# Nanobody design against a Lactiplantibacillus plantarum response regulator

The starting nanobody covered a helical face of a Lactiplantibacillus plantarum response regulator and part of the neighbouring strand, a surface that mixes acidic and hydrophobic side chains. Nothing was tested at the bench, so all structures and effects on binding described here are computed predictions.

Target sequence: MKVFISDDQEQQRLWLNDIITAQLEALHFNYELVSVWQPTDVLAAVKDGGGPNLYFLDIVLQREINGIQLACKIRDYDPDGFIVYVTVRDDMIPDTLSAMTTPTGFISKTNMFDKAKFVPEVQRVLQVVKKTVRYVTAIC

Starting nanobody (VHH): QVQLVESGGGLVQAEGSLRLSCLVSGDVSFSGLKGWYRQAPGKQREFVARILYDGSIEYADSVRGRFTISKDNSKKTLYLQMGSLQPEDTAVYYCRLISSRDYWGQGTQVTVSS

Backbone model:
């Protein structure tokens, strides 16, 4: 499973890489961390196939498209992908639903540097992903 | 371009010590997650020790108290001091850096004889 993190702020991106990696390993995921973050680079990597993948997307990207538009484009190549929005824009939750991105979850960035508050949110989302993957594997 | 080169592995007796080094070369930031992982024959690669972006240090339970991770930012070098080595510590040890990409070294063999 490829794991993508799209956030245009390097410090936040490096921190997200660290926390998400630690939780993926604690939950025994078989994963490859893909640290490209620009919408064009993410889409280029997704076109190689190999889904379902896991995407942590900030809604606010200082680029030609935002994280919701990126999620819509990802769905063209990875219809079963797990999309998680990680953003300060909790006011945009209705927009993610209206765009039919079918997100796995939302995580607020408000306390992202406080491990005690942020780690449980990441764990909750990863447990949903793990349950879904185990169900598919058990049927096959 | 970017290379992670491990060194310091070898054959050692039980209760012995080794110091691993990982030199990071190329145009890459040395500020993300840096860590050591290991893979024993027939097993999955496992976490050993890491230094996070905020400088906090984490150890796998199996090595806590025996291994010490450290770094030298000026040399872009990561270290693993391994003490009280046991036969179950026998593995290929890999250096990892998460920066612009997820970088891995080629590994160095550590063999602990009983």
């Amino acid at each position: 499973m490829k794991v993508f993190i799209s956030d245009d702020q390097e410090q936040q991106r490096l921190w997200l890489n660290d926390i998400i990696t630690a939780q993926l390993e604690a939950l025994h995921f078989n994963y490859e961390l893909v640290s490209v973050w620009q919408p064009t680079d993410v889409l280029a990597a997704v076109k190689d196939g190999g889904g379902p993948n896991l995407y942590f997307l900030d809604i606010v990207l200082q680029r030609e498209i935002n994280g919701i538009q990126l999620a819509c484009k990802i769905r063209d190549y990875d219809p079963d992908g797990f999309i998680v929005y990680v953003t300060v824009r909790d006011d945009m939750i209705p927009d993610t639903l209206s765009a039919m991105t079918t997100p796995t979850g939302f995580i607020s960035k408000t306390n992202m540097f406080d491990k005690a508050k942020f780690v449980p949110e990441v764990q909750r989302v990863l447990q949903v992903v793990k349950k879904t993957v185990r169900y598919v594997t058990a049927i096959c | 371009q970017v290379q992670l080169v491990e060194s310091g592995g070898g054959l050692v007796q039980a209760e012995g010590s080794l110091r691993l080094s990982c030199l990071v070369s190329g145009d890459v930031s040395f500020s993300g997650l840096k860590g050591w992982y290991r893979q024993a024959p027939g097993k999955q690669r496992e976490f050993v020790a890491r230094i996070l972006y905020d400088g906090s240090i984490e150890y796998a339970d199996s090595v806590r108290g025996r291994f010490t991770i450290s770094k030298d930012n000026s040399k872009k070098t990561l270290y693993l001091q391994m003490g009280s080595l046991q036969p179950e510590d026998t593995a290929v040890y890999y250096c990892r850096l998460i920066s612009s990409r997820d970088y891995w070294g080629q590994g160095t063999q550590v063999t602990v004889s009983s």

Residues are numbered sequentially along each chain, without an antibody numbering scheme. Initially, the binder's CDR1 and CDR2 lay against the target helix around Leu14 and Asp18, while CDR3 reached both that helix and the target's Tyr31 and Leu33. The starting design served as the first running best.

## Step 1: Ser99Tyr/Asp102Met

When Ser99Tyr/Asp102Met was introduced into CDR3, predicted binding improved. Ser99 had only grazed the target, whereas Tyr99 lay against target Leu14 and Glu10, hydrogen-bonded to Glu10 and formed a backbone hydrogen bond to target Asn17. Met102 kept the aspartate's contact with target Leu33 and added target Tyr31, hydrophobic surroundings that plausibly suit an uncharged side chain.

The pose also shifted. Binder Ser100 gained a backbone-to-backbone hydrogen bond with target Ser35, and binder Arg101 met target Val34, while some contacts with target Ala22, Glu25 and Tyr31 were lost. Neither substitution could be credited alone, and both were carried forward.

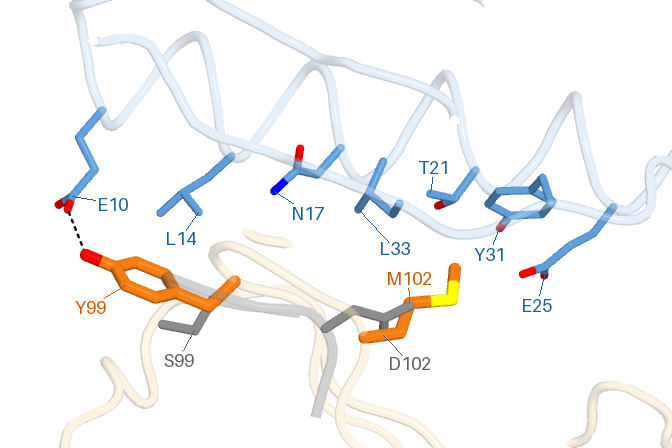
Ser99Tyr/Asp102Met near target Glu10, Leu14, Asn17, Tyr31 and Leu33, with old side chains in gray, new ones in orange and target residues in blue. Dashes in these pictures mark polar contacts in a single prediction; the text goes by what most predictions agree on, which may be fewer bonds.

## Step 2: Ser31Asn/Tyr99Ser

The Ser31Asn/Tyr99Ser form was predicted to perform far worse than the running best. In CDR1, Asn31 only brushed target Leu14, as the serine had. Ser99 kept the backbone bond to target Asn17 but lost the tyrosine's contacts with Glu10 and Leu14. The drop could not be assigned to either substitution, and both were discarded.

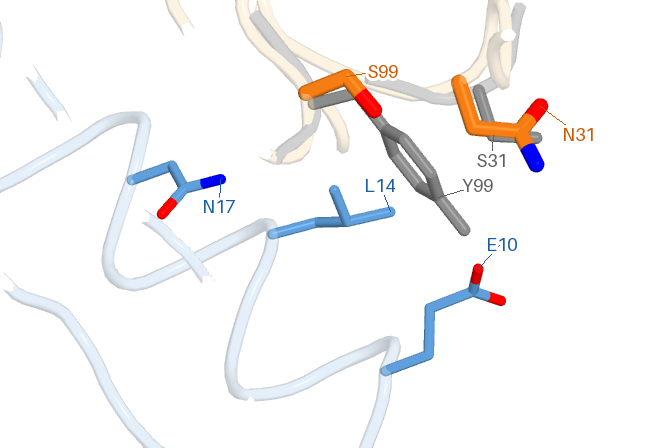
Ser31Asn/Tyr99Ser with target Glu10, Leu14 and Asn17.

## Step 3: Tyr99Ala

The computed effect of Tyr99Ala on binding was negative. Alanine preserved the backbone bond to target Asn17 but reached neither Glu10 nor Leu14, and binder Arg101 lost its contact with target Val34. Tyr99 was retained.

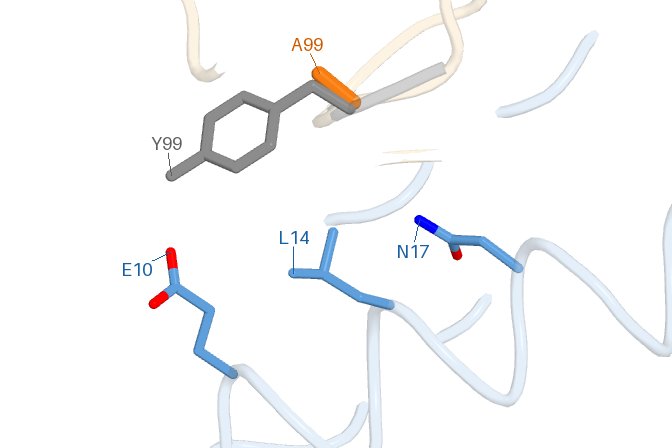
Tyr99Ala with target Glu10, Leu14 and Asn17.

## Step 4: Tyr99Phe

Introducing Tyr99Phe weakened predicted binding. The ring still rested against target Glu10 and Leu14, and the backbone bond survived, but without a hydroxyl there was no hydrogen bond to Glu10. This suggested that a ring here benefited from a polar tip facing the carboxylate. Tyr99 stayed.

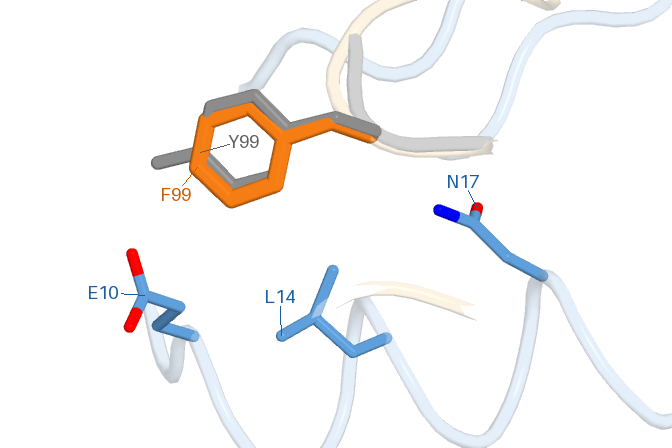
Tyr99Phe beside target Glu10, Leu14 and Asn17.

## Step 5: Gly32Ser

The Gly32Ser form was modelled to perform on a par with the running best. Both residues at this CDR1 position merely skimmed target Leu14. Elsewhere, the binder gained contacts with target Trp15, Ala22 and Lys115 and lost one with Val34, to no net advantage. The substitution was not adopted.

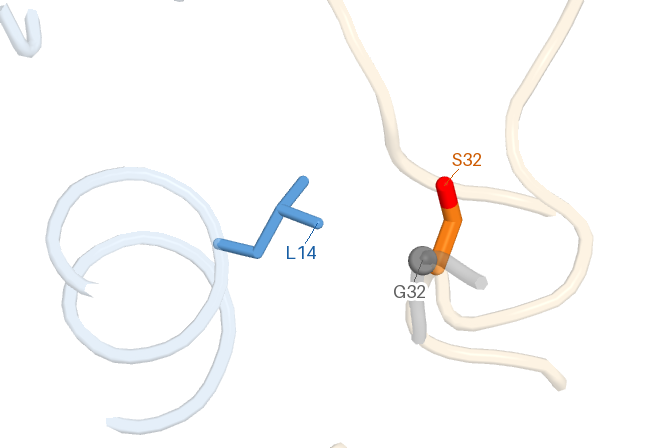
Gly32Ser beside target Leu14.

## Step 6: Tyr53Gly/Ser56Lys

The predicted effect of Tyr53Gly/Ser56Lys, both in CDR2, was strongly negative. Gly53 kept a backbone hydrogen bond to target Asp18 but gave up the ring's packing against Gln11 and Leu14, and binder Asp54 lost contact with target Trp15. Ser56 had been just within reach of target Lys115, whereas Lys56 found no stable partner. Lost packing, repulsion between the lysines or both may have been responsible. Neither substitution was kept.

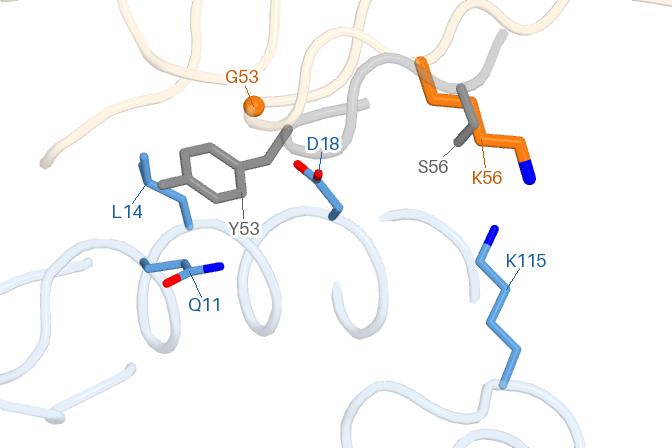
Tyr53Gly/Ser56Lys with target Gln11, Leu14, Asp18 and Lys115.

## Step 7: Leu52Asp

With Leu52Asp in CDR2, predicted binding was greatly weakened. Leucine had rested against target Asp18, but the variant could not be placed reliably on the target, so its contacts were unknown. Replacing a nonpolar neighbour of Asp18 with another carboxylate probably introduced repulsion. Leu52 was retained.

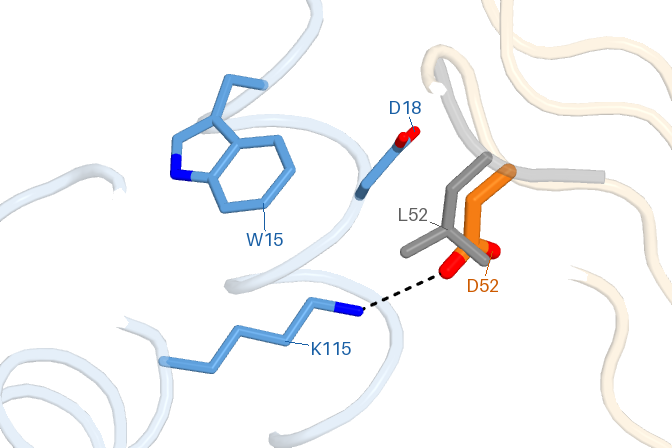
Leu52Asp with target Trp15, Asp18 and Lys115.

## Step 8: Arg101Tyr

The Arg101Tyr form was predicted to perform better than the running best. In CDR3, arginine had formed a salt bridge with target Glu32 and touched Val34. Tyrosine gave up the salt bridge but lay across both Val34 and Val36, while binder Met102 picked up contact with target Glu32. Broader cover of the valines may have helped in this design. Tyr101 was carried forward.

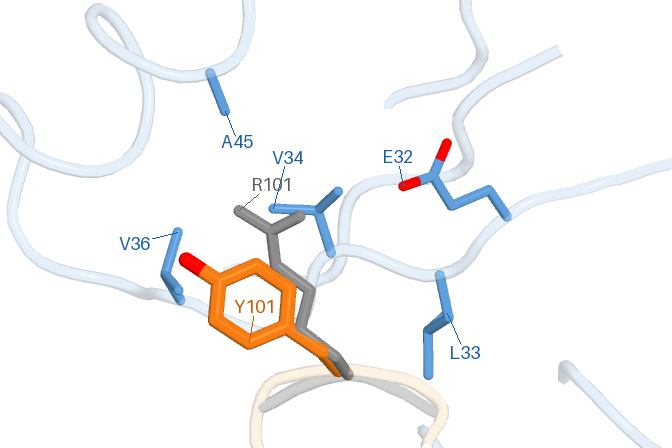
Arg101Tyr with target Glu32, Val34 and Val36.

## Step 9: Leu33Gln

The modelled effect of Leu33Gln on binding was positive. The binder's CDR1 leucine had simply pressed against target Asp18, whereas glutamine hydrogen-bonded to it. An amide can donate a hydrogen bond to a carboxylate, which probably made it the better partner.

Binder Met102 moved from contact with target Glu32 to Thr21, binder Ile98 lost contact with that threonine, and framework Tyr37 lost its hydrogen bond to target Glu25. Gln33 joined the running best.

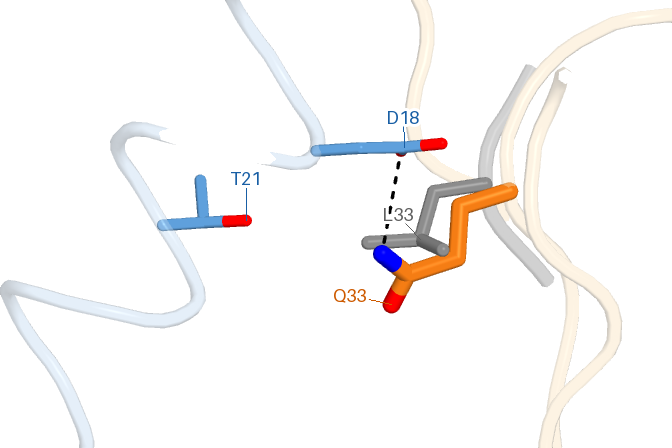
Leu33Gln beside target Asp18 and Thr21.

## Step 10: Tyr53Phe/Tyr99Arg

When Tyr53Phe/Tyr99Arg was introduced, predicted binding weakened. Phe53 still met target Gln11 and Leu14 but lost Trp15, which Tyr53 had by then come to touch. Arg99 formed a salt bridge with target Glu10 in place of the tyrosine's hydrogen bond and packing there, and kept contact with Leu14. Both backbone bonds survived. The two effects could not be separated, and both tyrosines stayed.

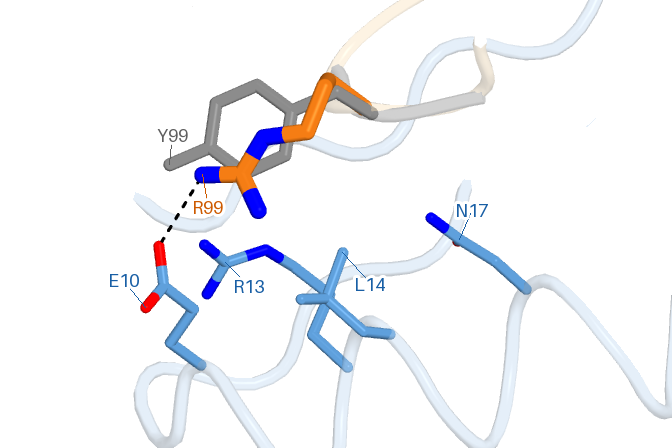
Tyr99Arg with target Glu10, Arg13, Leu14 and Asn17.

## Step 11: Ser100Asn

The Ser100Asn form was computed to perform about as well as the running best. Either residue joined CDR3 to target Ser35 through a backbone-to-backbone hydrogen bond, which likely explained why the side chain mattered little. Ser100 was kept.

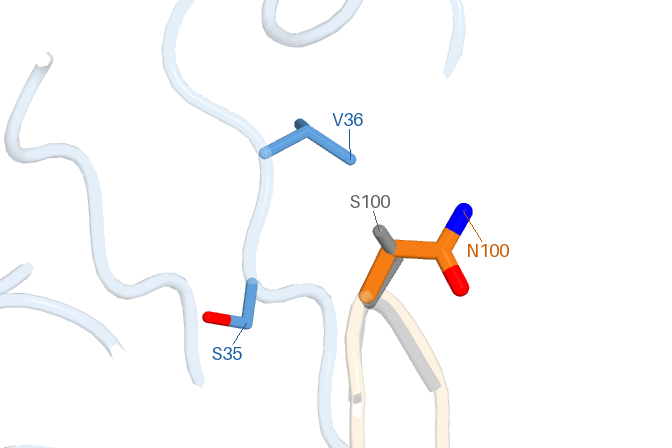
Ser100Asn beside target Ser35 and Val36.

## Step 12: Tyr101Asp

The predicted effect of Tyr101Asp was strongly negative. Tyrosine had covered target Val34, but aspartate left it and only grazed Ser35. A short, charged side chain was probably a poor match for this nonpolar spot, and renewed contacts between binder Tyr37 and target Glu25 did not compensate. Tyr101 stayed.

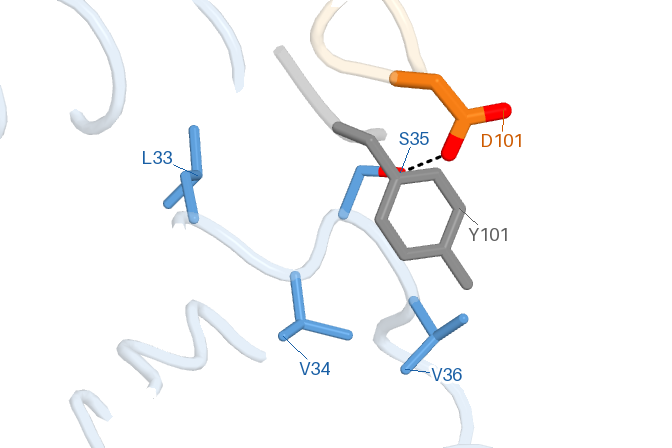
Tyr101Asp with target Val34, Ser35 and Val36.

## Step 13: Tyr99Ser

Introducing Tyr99Ser alone left predicted binding essentially unchanged. Serine again lost the contacts with target Glu10 and Leu14 while keeping the backbone bond to Asn17, so the contacts did not explain the tolerance. Because the running best had changed since step 2, this did not establish Ser31Asn as the cause of that earlier drop. Tyr99 was retained.

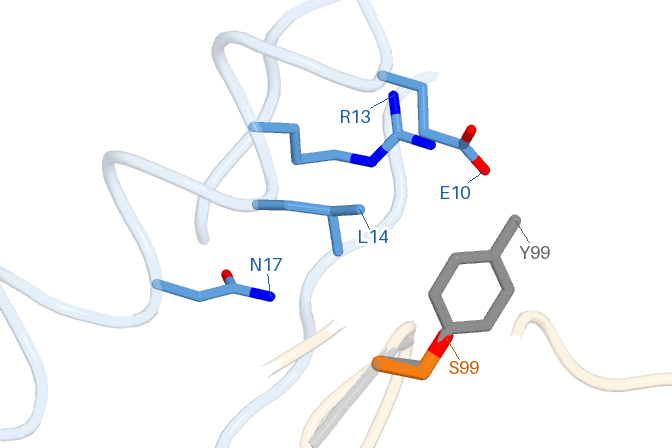
Tyr99Ser with target Glu10, Arg13, Leu14 and Asn17.

## Step 14: Tyr99Thr

The Tyr99Thr form was predicted to perform worse than the running best. Threonine also kept only the backbone bond to target Asn17, although new hydrogen bonds joined binder Tyr37 to target Glu25 and binder Ser100 to the backbone of target Ser35. Why it fared worse than serine was unclear from the contacts. It was discarded.

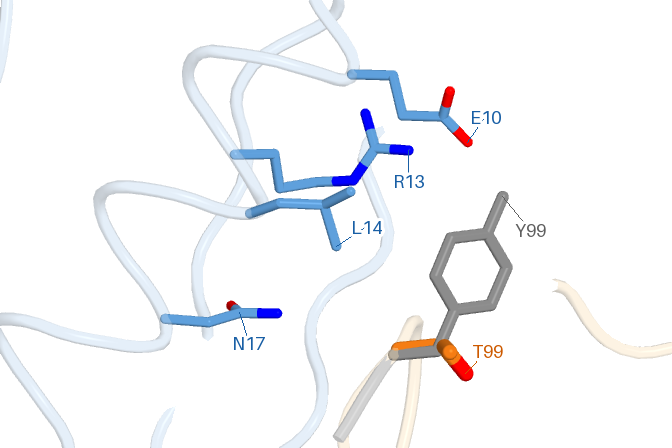
Tyr99Thr with target Glu10, Arg13, Leu14 and Asn17.

## Step 15: Ser31Thr

The computed effect of Ser31Thr was neutral. Like serine, threonine at this CDR1 position made only glancing contact with target Leu14, so its extra methyl group apparently offered nothing. Ser31 stayed.

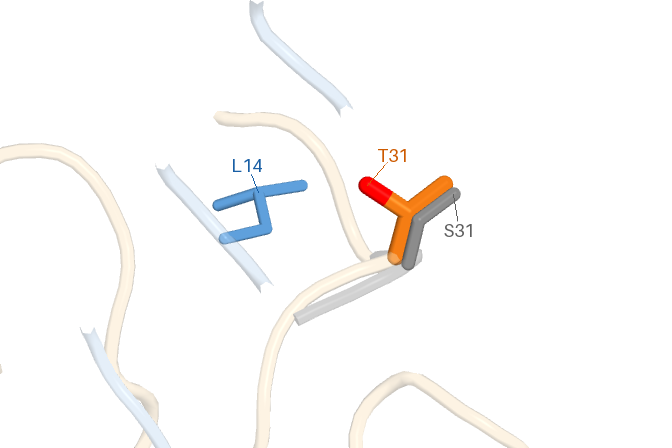
Ser31Thr beside target Leu14.

## Step 16: Tyr53Lys

When Tyr53Lys was introduced, predicted binding fell sharply. Lysine kept contact with target Leu14 and Trp15 and the backbone bond to Asp18, and it hydrogen-bonded to Gln11 instead of packing against it. Binder Asp54 lost target Trp15 and binder Met102 traded target Thr21 for Glu32, while hydrogen bonds formed elsewhere to target Thr21 and Glu25. A flexible, charged chain probably replaced the broad ring poorly on this largely hydrophobic patch. Tyr53 was kept.

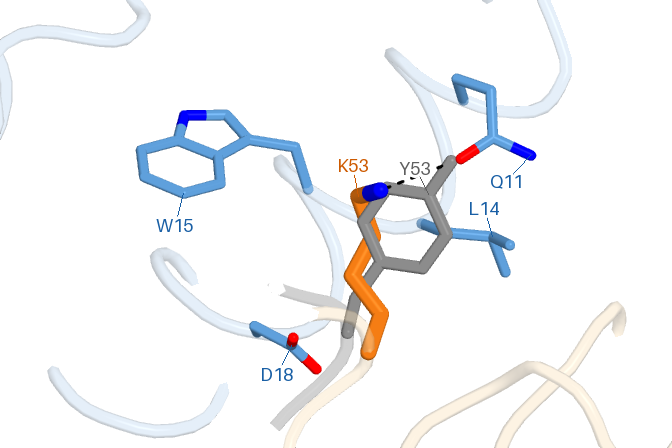
Tyr53Lys with target Gln11, Leu14, Trp15 and Asp18.

## Step 17: Tyr101Arg

The Tyr101Arg form was modelled to perform on a par with the running best. Both side chains lay against target Val34, with tyrosine no longer reaching Val36 and arginine forming no salt bridge. The advantage seen in step 8 thus appeared to depend on the surrounding design. Tyr101 was retained.

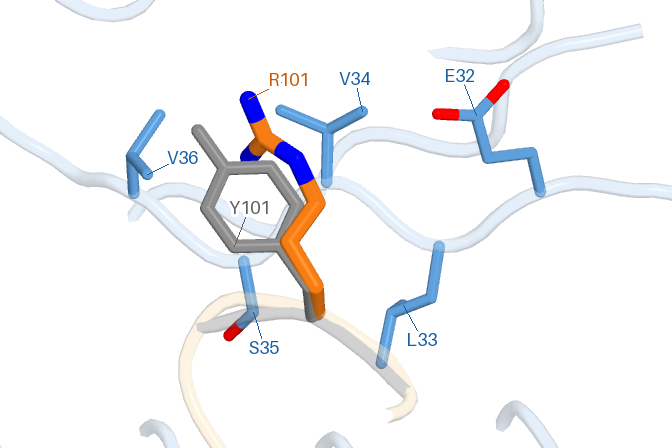
Tyr101Arg with target Glu32, Val34 and Val36.

## The final design

The best design overall was the one from step 9, carrying Leu33Gln/Ser99Tyr/Arg101Tyr/Asp102Met. It was predicted to bind far better than the starting nanobody, and its interface was modelled with confidence.

Final nanobody: QVQLVESGGGLVQAEGSLRLSCLVSGDVSFSGQKGWYRQAPGKQREFVARILYDGSIEYADSVRGRFTISKDNSKKTLYLQMGSLQPEDTAVYYCRLIYSYMYWGQGTQVTVSS

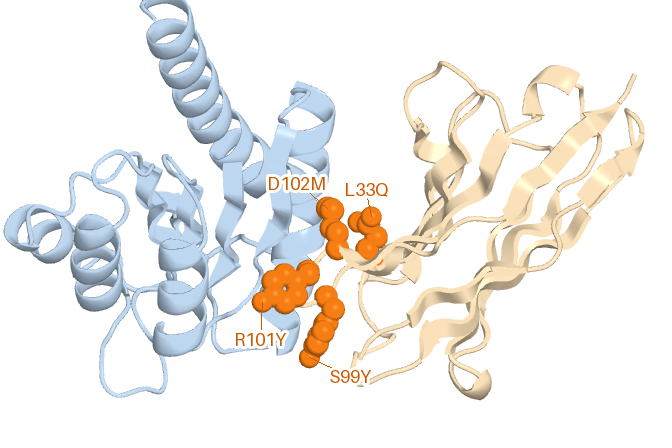
The whole final complex, with the target in pale blue, the binder in pale orange and side chains that differ from the start as orange spheres.

## What this target wants from a binder

Along the helix, the predictions favored a neutral hydrogen-bond donor, binder Gln33, facing target Asp18, with nonpolar Leu52 alongside. They also favored binder Tyr53 over target Gln11, Leu14 and Trp15. Binder Tyr99 bridged target Glu10 and Leu14 and outperformed alanine, phenylalanine and threonine, although serine matched it in the later design. Binder Arg50 and Arg96 formed salt bridges with target Glu25 in both the starting and final models, but were never varied.

Along the strand, the predictions favored a large side chain at binder position 101, tyrosine or arginine, to cover target Val34. Binder Met102 suited the patch of target Thr21, Tyr31 and Leu33, though its contribution was never isolated. Binder position 100 worked through its backbone, and small single substitutions at binder positions 31 and 32 changed little.

The predictions most clearly disfavored aspartate at binder positions 52 and 101 and lysine in place of Tyr53. The pairs Ser31Asn/Tyr99Ser and Tyr53Gly/Ser56Lys were also strongly disfavored, and Tyr53Phe/Tyr99Arg less so.